Our target is the UPF0235 protein E3J66_05750, and our binder is an antibody Fv. Every structure and every effect we will discuss comes from computation, and none from experiment.

Here is the target sequence: MKIEVKVKPNSKTEEVSQEGDSLMVKVKQPPKEGRANQAVIRLLAQHFGVPQSQVTILSGLRNKNKIIEVLER

And here is the starting design: VH: QVQLVQSGAEVKKPGASVKVSCKASGYTFTTSAMHWVRQAPGQGLEWMGYIMPSTGSTKYAQNFQDRVTMTRDTSISTAYMELSRLRSDDTAVYYCARFGPESGGGYGLYYWGQGTTVTVSS VL: DIVMSQSPSSLSASVGDRVTITCKSSQSLSLDEYFNAALAWYQQKPGKSPKLLIYWADSLVSGVPDRFSGSGSGTDFTLTISSLQPEDFATYYCQQTFDDFTFGQGTKLEIK

Predicted complex (target, then binder):
Amino acid sequence: MKIEVKVKPNSKTEEVSQEGDSLMVKVKQPPKEGRANQAVIRLLAQHFGVPQSQVTILSGLRNKNKIIEVLER
Amino acid sequence: QVQLVQSGAEVKKPGASVKVSCKASGYTFTTSAMHWVRQAPGQGLEWMGYIMPSTGSTKYAQNFQDRVTMTRDTSISTAYMELSRLRSDDTAVYYCARFGPESGGGYGLYYWGQGTTVTVSS
Amino acid sequence: DIVMSQSPSSLSASVGDRVTITCKSSQSLSLDEYFNAALAWYQQKPGKSPKLLIYWADSLVSGVPDRFSGSGSGTDFTLTISSLQPEDFATYYCQQTFDDFTFGQGTKLEIK
């Protein structure tokens, strides 16, 4: 399953919300050293109720607009 | 409030199959994966796998990969676990569970069904 | 798959005791230096479904008494009950939540 995600780093809150066909993901972490990316993986794993290993950033590692894959196998 | 209600106890012979149901209520069924966990008498918890209700996609634990099938019917908010080629050591309580405490996700397996006893005997 | 090993398999203790249960994983459960390990603790009483106590190694689920605490990183983890209460005798399970969801074999805590 592939999902468009918009990331808001440095947020006061952690949140996953639906915006049309994409998700908005707010993380407290800064966008430095991959910290925001790891927080996004954690929050999406929590959102879908799957192991963290099933959530992969396919594109947009340095961008707030990302394509995320939740693995099916 | 979130509730998971499972089908009743089953008695099966070796070589048969069993299909356990788990009816979900109190949340949007498609928002969170449904996990299955079993517990043999006097033994520990054993994770069997999960299904994503939105897509029907599954991930199975290696020990069950060749015998388990997980399905769902989104029209009645029900998940199913089928275990084939039953053996006496498949005698266990089978649970459905999902992440919580939030209705849309969570931190670990928080909401559990009441369990379904499956007895496999000749 | 990630194998989880608990120690001890059983123990007896008195009300008011400090109790420590350990859990080891066959590989690291830490994603990086910034996040807590992908490890959960559960309590199960006879005839009941498991109850989630702790997630991410040390985060207490809301409503769980603060006498319960978790610690550890990498491959070594501990559940501590600081002052054992009568309602705490149960079986305790660790579970890795990184890849698949394998459980430890359990620790039965009995009142002496």

We number residues sequentially along each chain, without an antibody numbering scheme. The heavy chain sits where a target helix, ending in Q46, H47 and F48, turns into the loop G49, V50 and P51. Heavy-chain A33 and H35 hydrogen-bond to the backbone there, CDR-H3 lies against target Q46, and CDR-H2 reaches out to target M1 and E72. Next door, CDR-L3 meets target V50 through S53, while CDR-L1 rests on the helical face carrying R35, Q38, A39 and R42.

We compare each mutant with the parent sequence, meaning the best design so far.

## Heavy-chain K59E

The binder with heavy-chain K59E is predicted to bind the target less avidly than the parent sequence. This CDR-H2 lysine lies against target Q54, and glutamate both shortens the side chain and reverses its charge. Either could matter, but the mutant has no reliable pose to tell us which. We keep lysine.

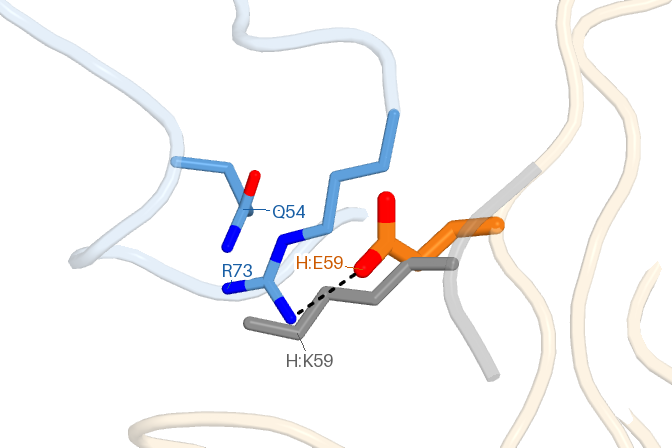
Heavy-chain K59E is shown near target Q54 and R73, with the old side chain in gray, the new one in orange and target residues in blue. Throughout, dashed lines are the polar contacts of just the one model drawn; some don't hold up in repeat predictions, and the text doesn't count them.

## Heavy-chain S57K and light-chain F35T

Between the parent sequence and the mutant with heavy-chain S57K and light-chain F35T, the better predicted binder is the parent. The serine, in CDR-H2, touches target E72, and the phenylalanine, in CDR-L1, covers target Q38, A39 and R42. You might expect a lysine to pair with E72, but no dependable binding arrangement emerges, and we cannot assign the loss to either replacement.

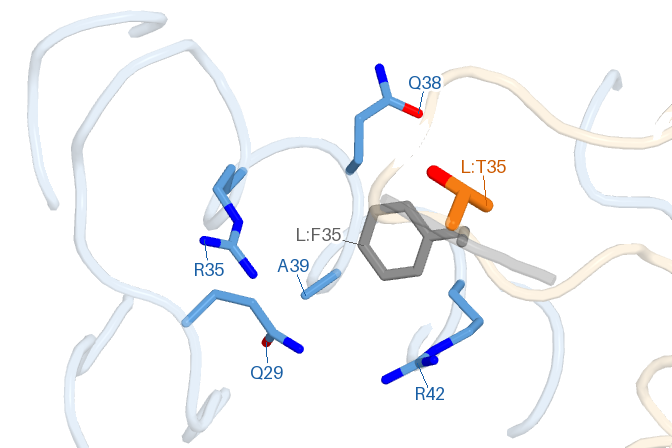
Light-chain F35T is overlaid on the parent's pose, near target R35, Q38, A39 and R42.

## Heavy-chain F99R and G104A

The mutant with heavy-chain F99R and G104A is modelled as a compromised binder. Both positions are in CDR-H3, where F99 rests against target Q46 and G49, and G104 only grazes target H47. Burying a charge in place of a ring could be costly, as could restricting a flexible glycine. The mutant's placement is too uncertain to decide.

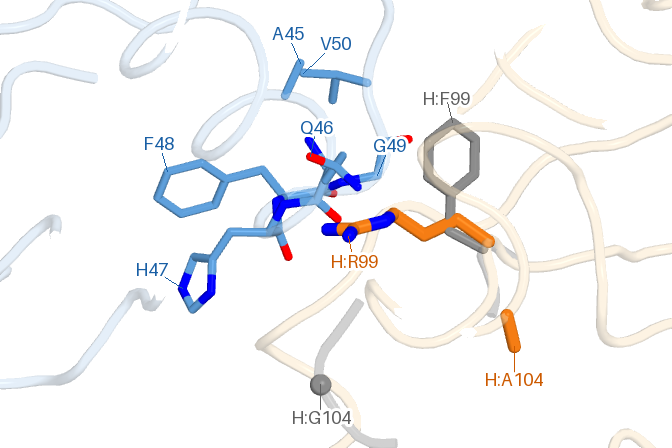
Heavy-chain F99R and G104A are overlaid on the parent's pose, beside target A45 through V50.

## Light-chain T97G

The binder with light-chain T97G is expected to bind far more avidly than the parent sequence. Threonine at this CDR-L3 position only brushes target P51 and Q52, whereas glycine makes a backbone-to-backbone hydrogen bond with Q52. Heavy-chain Y107 also gains packing against target A45 and hydrogen bonds to the backbone of V50 and Q52.

Some contacts go: heavy-chain G106 loses its backbone bond with target Q46, and light-chain W56 and D99 stop packing against target Q46 and S53, respectively. Removing the side chain probably lets the two backbones fit together more closely. This mutant becomes the parent sequence.

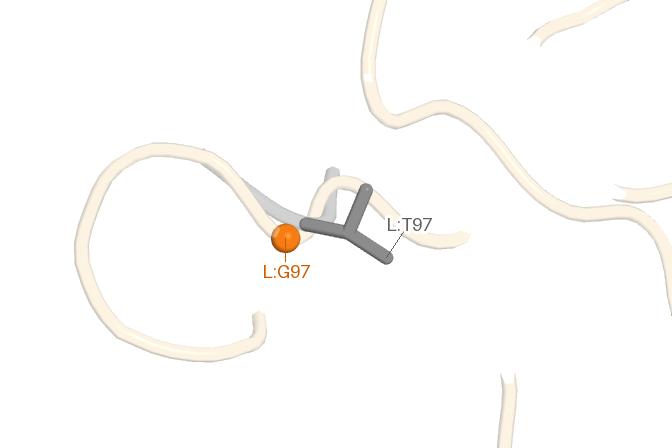
Light-chain T97G is shown with no target residue close enough to be drawn.

## Heavy-chain H35M and Y107H

Set the mutant with heavy-chain H35M and Y107H beside the parent sequence, and the better predicted binder is the parent, by a wide margin. In CDR-H1, H35 hydrogen-bonds to the backbone of target G49, a job for which methionine is poorly equipped. In CDR-H3, histidine may be too short to reach the V50 and Q52 backbone as tyrosine does. With two replacements and no trustworthy pose, we cannot divide the blame.

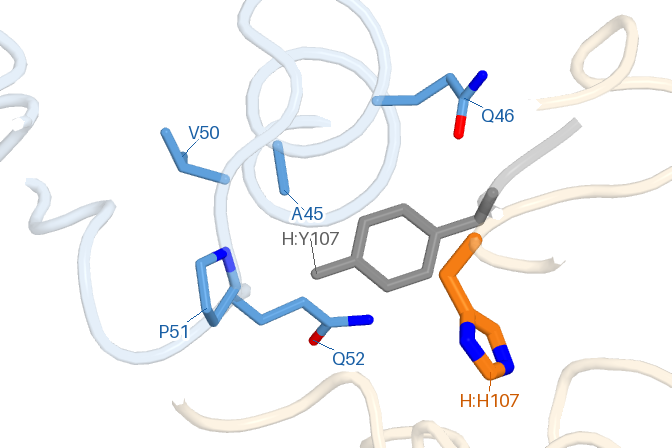
Heavy-chain Y107H is shown with target A45, Q46, V50, P51 and Q52.

## Heavy-chain Y50G and light-chain D99L

The mutant with heavy-chain Y50G and light-chain D99L behaves, in the model, much like the parent sequence. Glycine gives up the CDR-H2 tyrosine's packing against target V50 and P51. In CDR-L3, leucine loses aspartate's hydrogen bond to target S53 and only skims P51 and S53. Heavy-chain E102 picks up contact with target H47, which may compensate, or the lost contacts may be worth little. Neither replacement is kept.

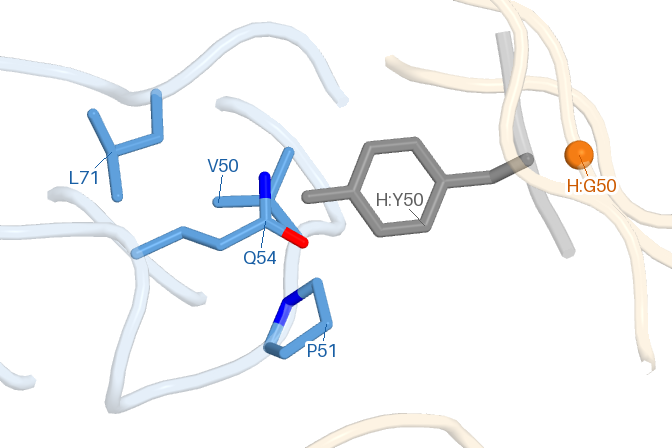
Heavy-chain Y50G is shown with target V50, P51, Q54 and L71.

## Light-chain F35M

The binder with light-chain F35M is predicted to bind about as avidly as the parent sequence. The phenylalanine now lies across target Q29, R35, Q38, A39 and R42, while methionine finds no lasting contact. Heavy-chain Y107 adds packing against target V50. That broad aromatic contact apparently contributes less than its size suggests, but with nothing gained overall we keep it.

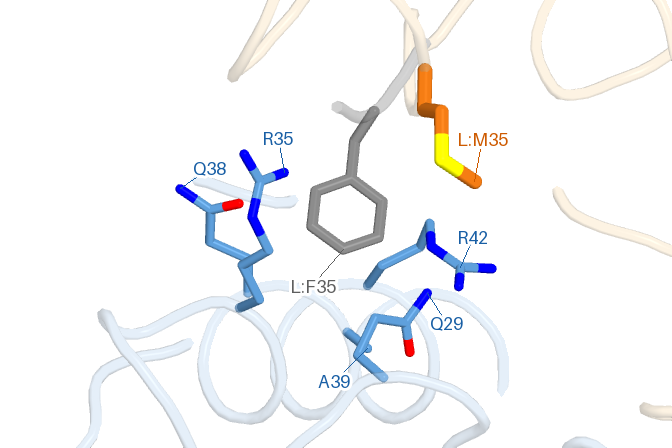
Light-chain F35M is shown with target Q29, R35, Q38, A39 and R42.

## Heavy-chain Y107R

Of the parent sequence and the heavy-chain Y107R mutant, the parent is by far the better predicted binder. Tyrosine packs against target A45 and Q46 while hydrogen-bonding to the backbone of V50 and Q52. Arginine can donate hydrogen bonds too, yet this mutant cannot be placed with confidence. A flexible, charged side chain seems a poor substitute for a rigid ring with a polar tip.

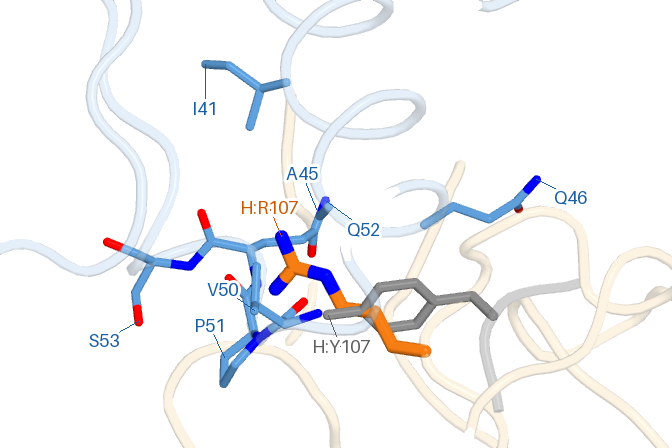
Heavy-chain Y107R is overlaid on the parent's pose, near target A45, Q46, V50 and Q52.

## Light-chain Y34V

The light-chain Y34V mutant is modelled as roughly equivalent to the parent sequence. This CDR-L1 tyrosine leans on target R35, which the shorter valine hardly reaches. Aromatic rings often pair well with arginine, but this pairing appears to add little. The parent sequence stays.

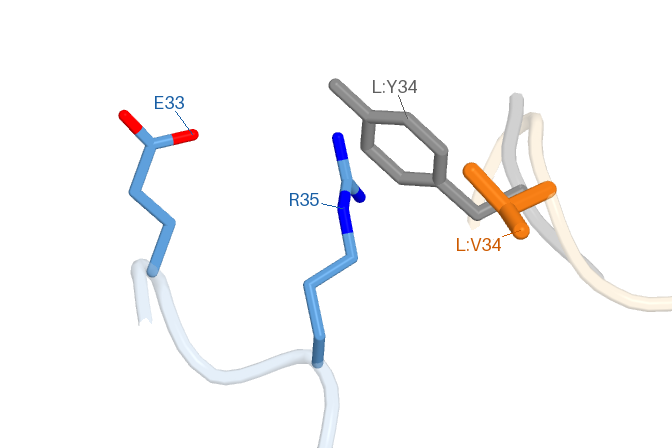
Light-chain Y34V is shown with target E33 and R35.

## Heavy-chain A33D

The binder with heavy-chain A33D is expected to bind far less avidly than the parent sequence. This CDR-H1 alanine bonds backbone to backbone with target F48, and with aspartate no convincing pose is found. Such a bond holds the chains close, so there is probably little room for a larger side chain or for the water a charge needs.

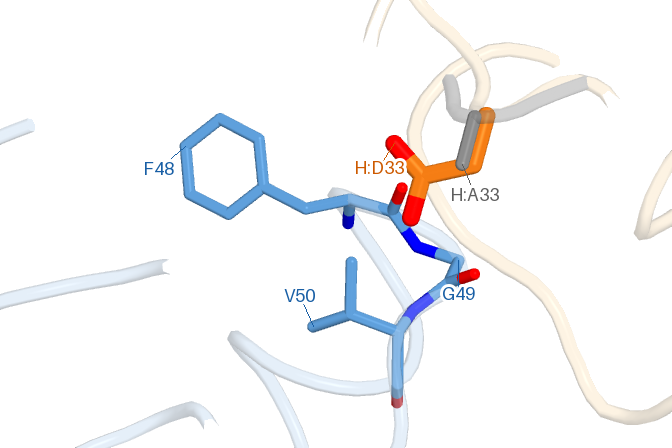
Heavy-chain A33D is overlaid on the parent's pose, beside target F48, G49 and V50.

## Heavy-chain Y107I and light-chain L39V

Between the parent sequence and the mutant with heavy-chain Y107I and light-chain L39V, neither is clearly the better predicted binder. Isoleucine gives up tyrosine's hydrogen bonds and its contact with target A45 and Q46, touching Q52 instead. Light-chain position 39, in CDR-L1, has no consistent target contact before or after. Heavy-chain A33 and F99 gain packing against target G49 and V50, respectively, while light-chain F101 loses V50. That repacking may offset the missing bonds. We carry neither replacement forward.

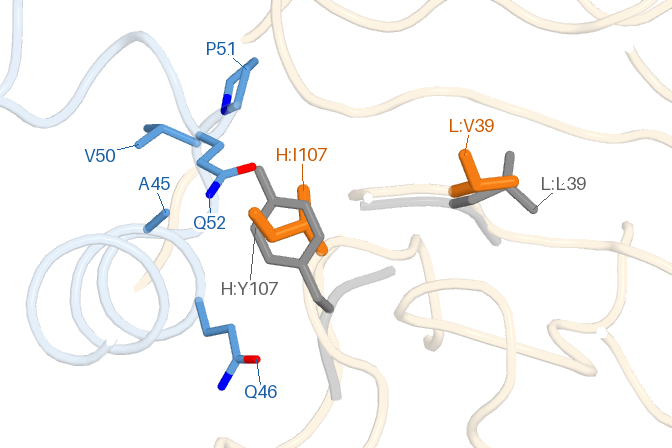
Heavy-chain Y107I and light-chain L39V are shown with target A45, Q46, V50, P51 and Q52.

## Heavy-chain Y107I

The mutant with heavy-chain Y107I alone is modelled as a severely compromised binder. This time isoleucine has no stable hold on the target. Light-chain F101 again loses target V50, and although light-chain L31 gains Q38 and I41, the heavy-chain repacking is absent. So light-chain L39V appears to make isoleucine tolerable, perhaps by adjusting how the loops sit, since no direct contact explains it.

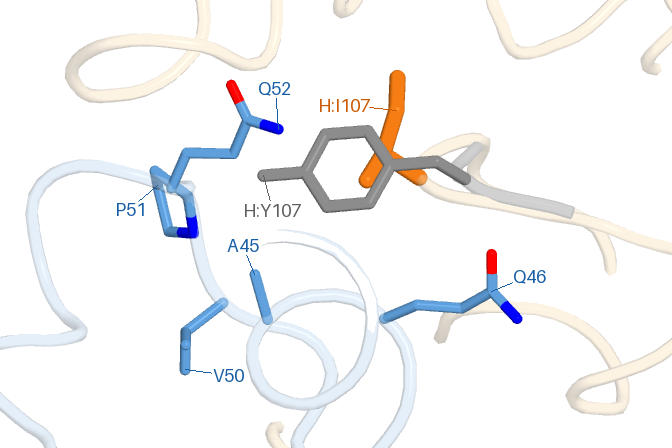
Heavy-chain Y107I is shown with target A45, Q46, V50, P51 and Q52.

## Heavy-chain G100P and light-chain D99E

The binder with heavy-chain G100P and light-chain D99E is predicted to bind more avidly than the parent sequence. Neither glycine nor proline at this CDR-H3 position holds a target contact, and glutamate trades aspartate's hydrogen bond to target S53 for a light touch on P51 and S53. The new contacts are elsewhere: heavy-chain T31 meets target H47, and heavy-chain S103 hydrogen-bonds to the backbone of target V16. Proline may steady the loop in a useful shape, but we cannot credit either replacement alone. Both enter the parent sequence.

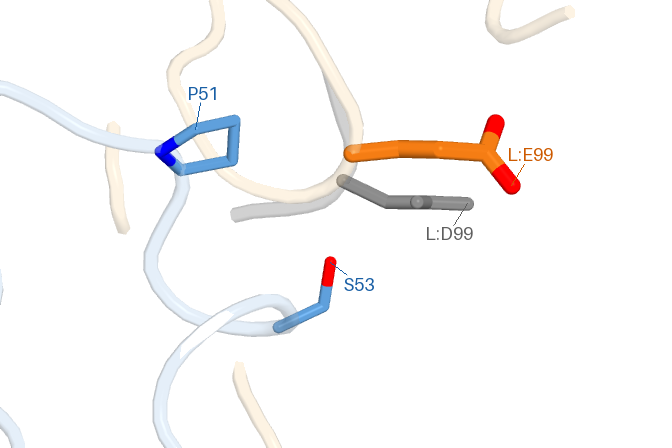
Light-chain D99E is shown with target P51 and S53.

## Heavy-chain E102V

Of the parent sequence and the heavy-chain E102V mutant, the better predicted binder is the mutant. This CDR-H3 glutamate has no settled partner on the target, whereas valine nestles against V16, Q46 and H47. A compact, nonpolar side chain is presumably easier to bury there than a carboxylate.

Heavy-chain M52 and K59 also gain packing against target V50 and P51, respectively, and the heavy-chain G106 backbone bonds to target Q46. Hydrogen bonds from heavy-chain S103 to target V16 and from light-chain W56 to target Q46 are lost. We carry valine forward.

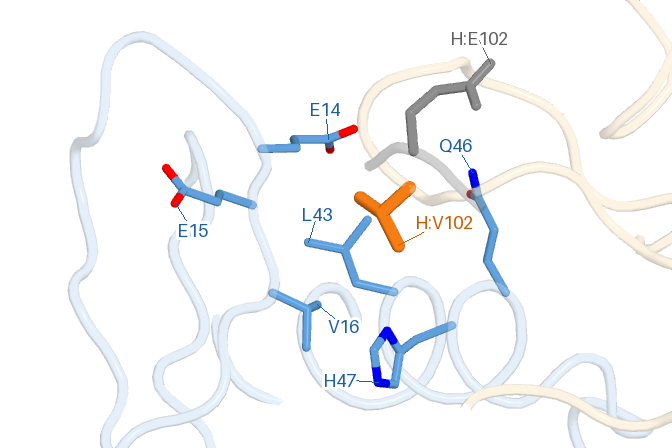
Heavy-chain E102V is shown near target V16, Q46 and H47, with the old binder overlaid on the new pose.

## Heavy-chain T55I

The heavy-chain T55I mutant is computed to be about as good a binder as the parent sequence. Threonine in CDR-H2 touches target M1, and the larger isoleucine reaches E72 as well. Heavy-chain M52 gains target V70, while heavy-chain K59 loses P51. These shifts seem to balance, and threonine stays.

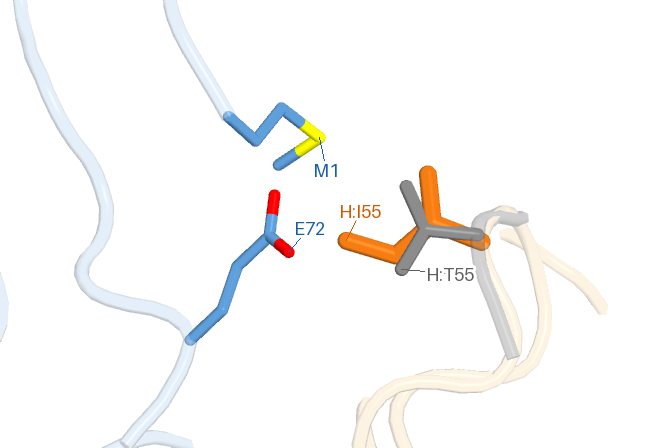
Heavy-chain T55I is shown with target M1 and E72.

## Light-chain Y34K

The binder with light-chain Y34K is expected to bind about as avidly as the parent sequence. Lysine gives up tyrosine's contact with target R35 and may simply point away from that like charge. Light-chain F35 loses target A39, and heavy-chain V102 gains target E15. As with valine here, the ring seems dispensable, and the parent sequence is unchanged.

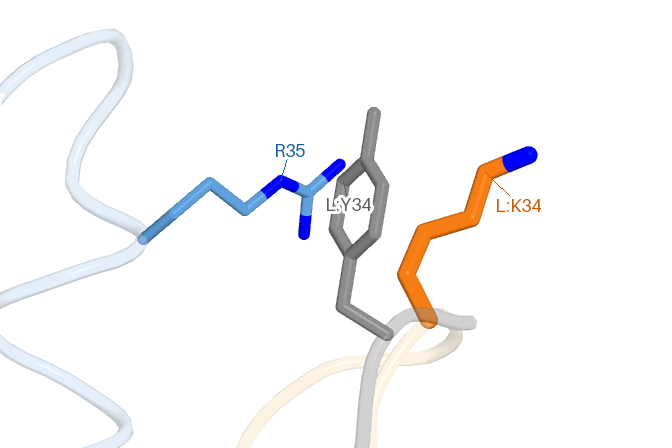
Light-chain Y34K is shown with target R35.

## Heavy-chain A33V and light-chain F101Y

Between the parent sequence and the mutant with heavy-chain A33V and light-chain F101Y, the parent is much the better predicted binder. Valine keeps the backbone bond to target F48 and adds contact with G49. In CDR-L3, phenylalanine packs against target V50 and P51; tyrosine keeps P51 and hydrogen-bonds to the backbone of G49 and V50. Heavy-chain S32 also bonds to the target F48 backbone, and light-chain F35 gains target I41.

However, heavy-chain Y50 and M52 lose target V50, and heavy-chain K59 loses P51. The extra bulk may disturb the fit around this loop, though the contacts do not fully explain so large a loss, and neither replacement is tested alone.

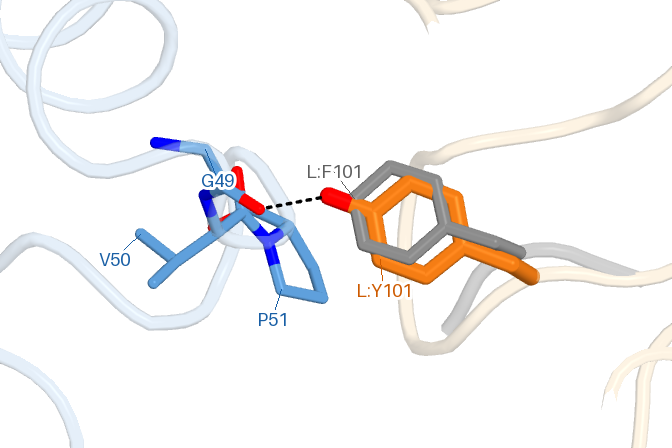
Light-chain F101Y is shown with target G49, V50 and P51.

## What this target wants

Our best design carries light-chain T97G and D99E with heavy-chain G100P and E102V. It is predicted to bind far better than the starting design, and its interface is modelled with confidence.

Here is its sequence: VH: QVQLVQSGAEVKKPGASVKVSCKASGYTFTTSAMHWVRQAPGQGLEWMGYIMPSTGSTKYAQNFQDRVTMTRDTSISTAYMELSRLRSDDTAVYYCARFPPVSGGGYGLYYWGQGTTVTVSS VL: DIVMSQSPSSLSASVGDRVTITCKSSQSLSLDEYFNAALAWYQQKPGKSPKLLIYWADSLVSGVPDRFSGSGSGTDFTLTISSLQPEDFATYYCQQGFEDFTFGQGTKLEIK

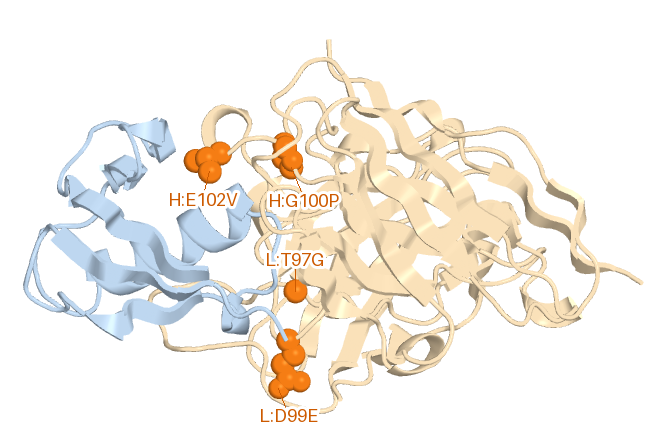
The whole final complex is shown with the target in pale blue, the binder in pale orange and the side chains that differ from the start as orange spheres.

The predictions favor a close fit to the target's backbone from F48 to S53, with hydrogen bonds from heavy-chain A33, H35 and Y107 and light-chain G97 and F98. That means glycine at light-chain 97, a small alanine at heavy-chain 33, and tyrosine's ring and hydroxyl at heavy-chain 107. They also favor a compact nonpolar residue at heavy-chain 102, against target V16, Q46 and H47, and, as a pair, heavy-chain P100 with light-chain E99. Light-chain 34 and 35 and heavy-chain 55 look more forgiving.

The predictions argue against acidic residues at heavy-chain 33 and 59, and against replacing heavy-chain Y107, which is tolerated only as isoleucine alongside light-chain L39V. On the weaker evidence of paired replacements, they also favor keeping heavy-chain H35 and F99 and light-chain F101, and avoiding extra bulk around target G49 through P51, even when it brings new hydrogen bonds.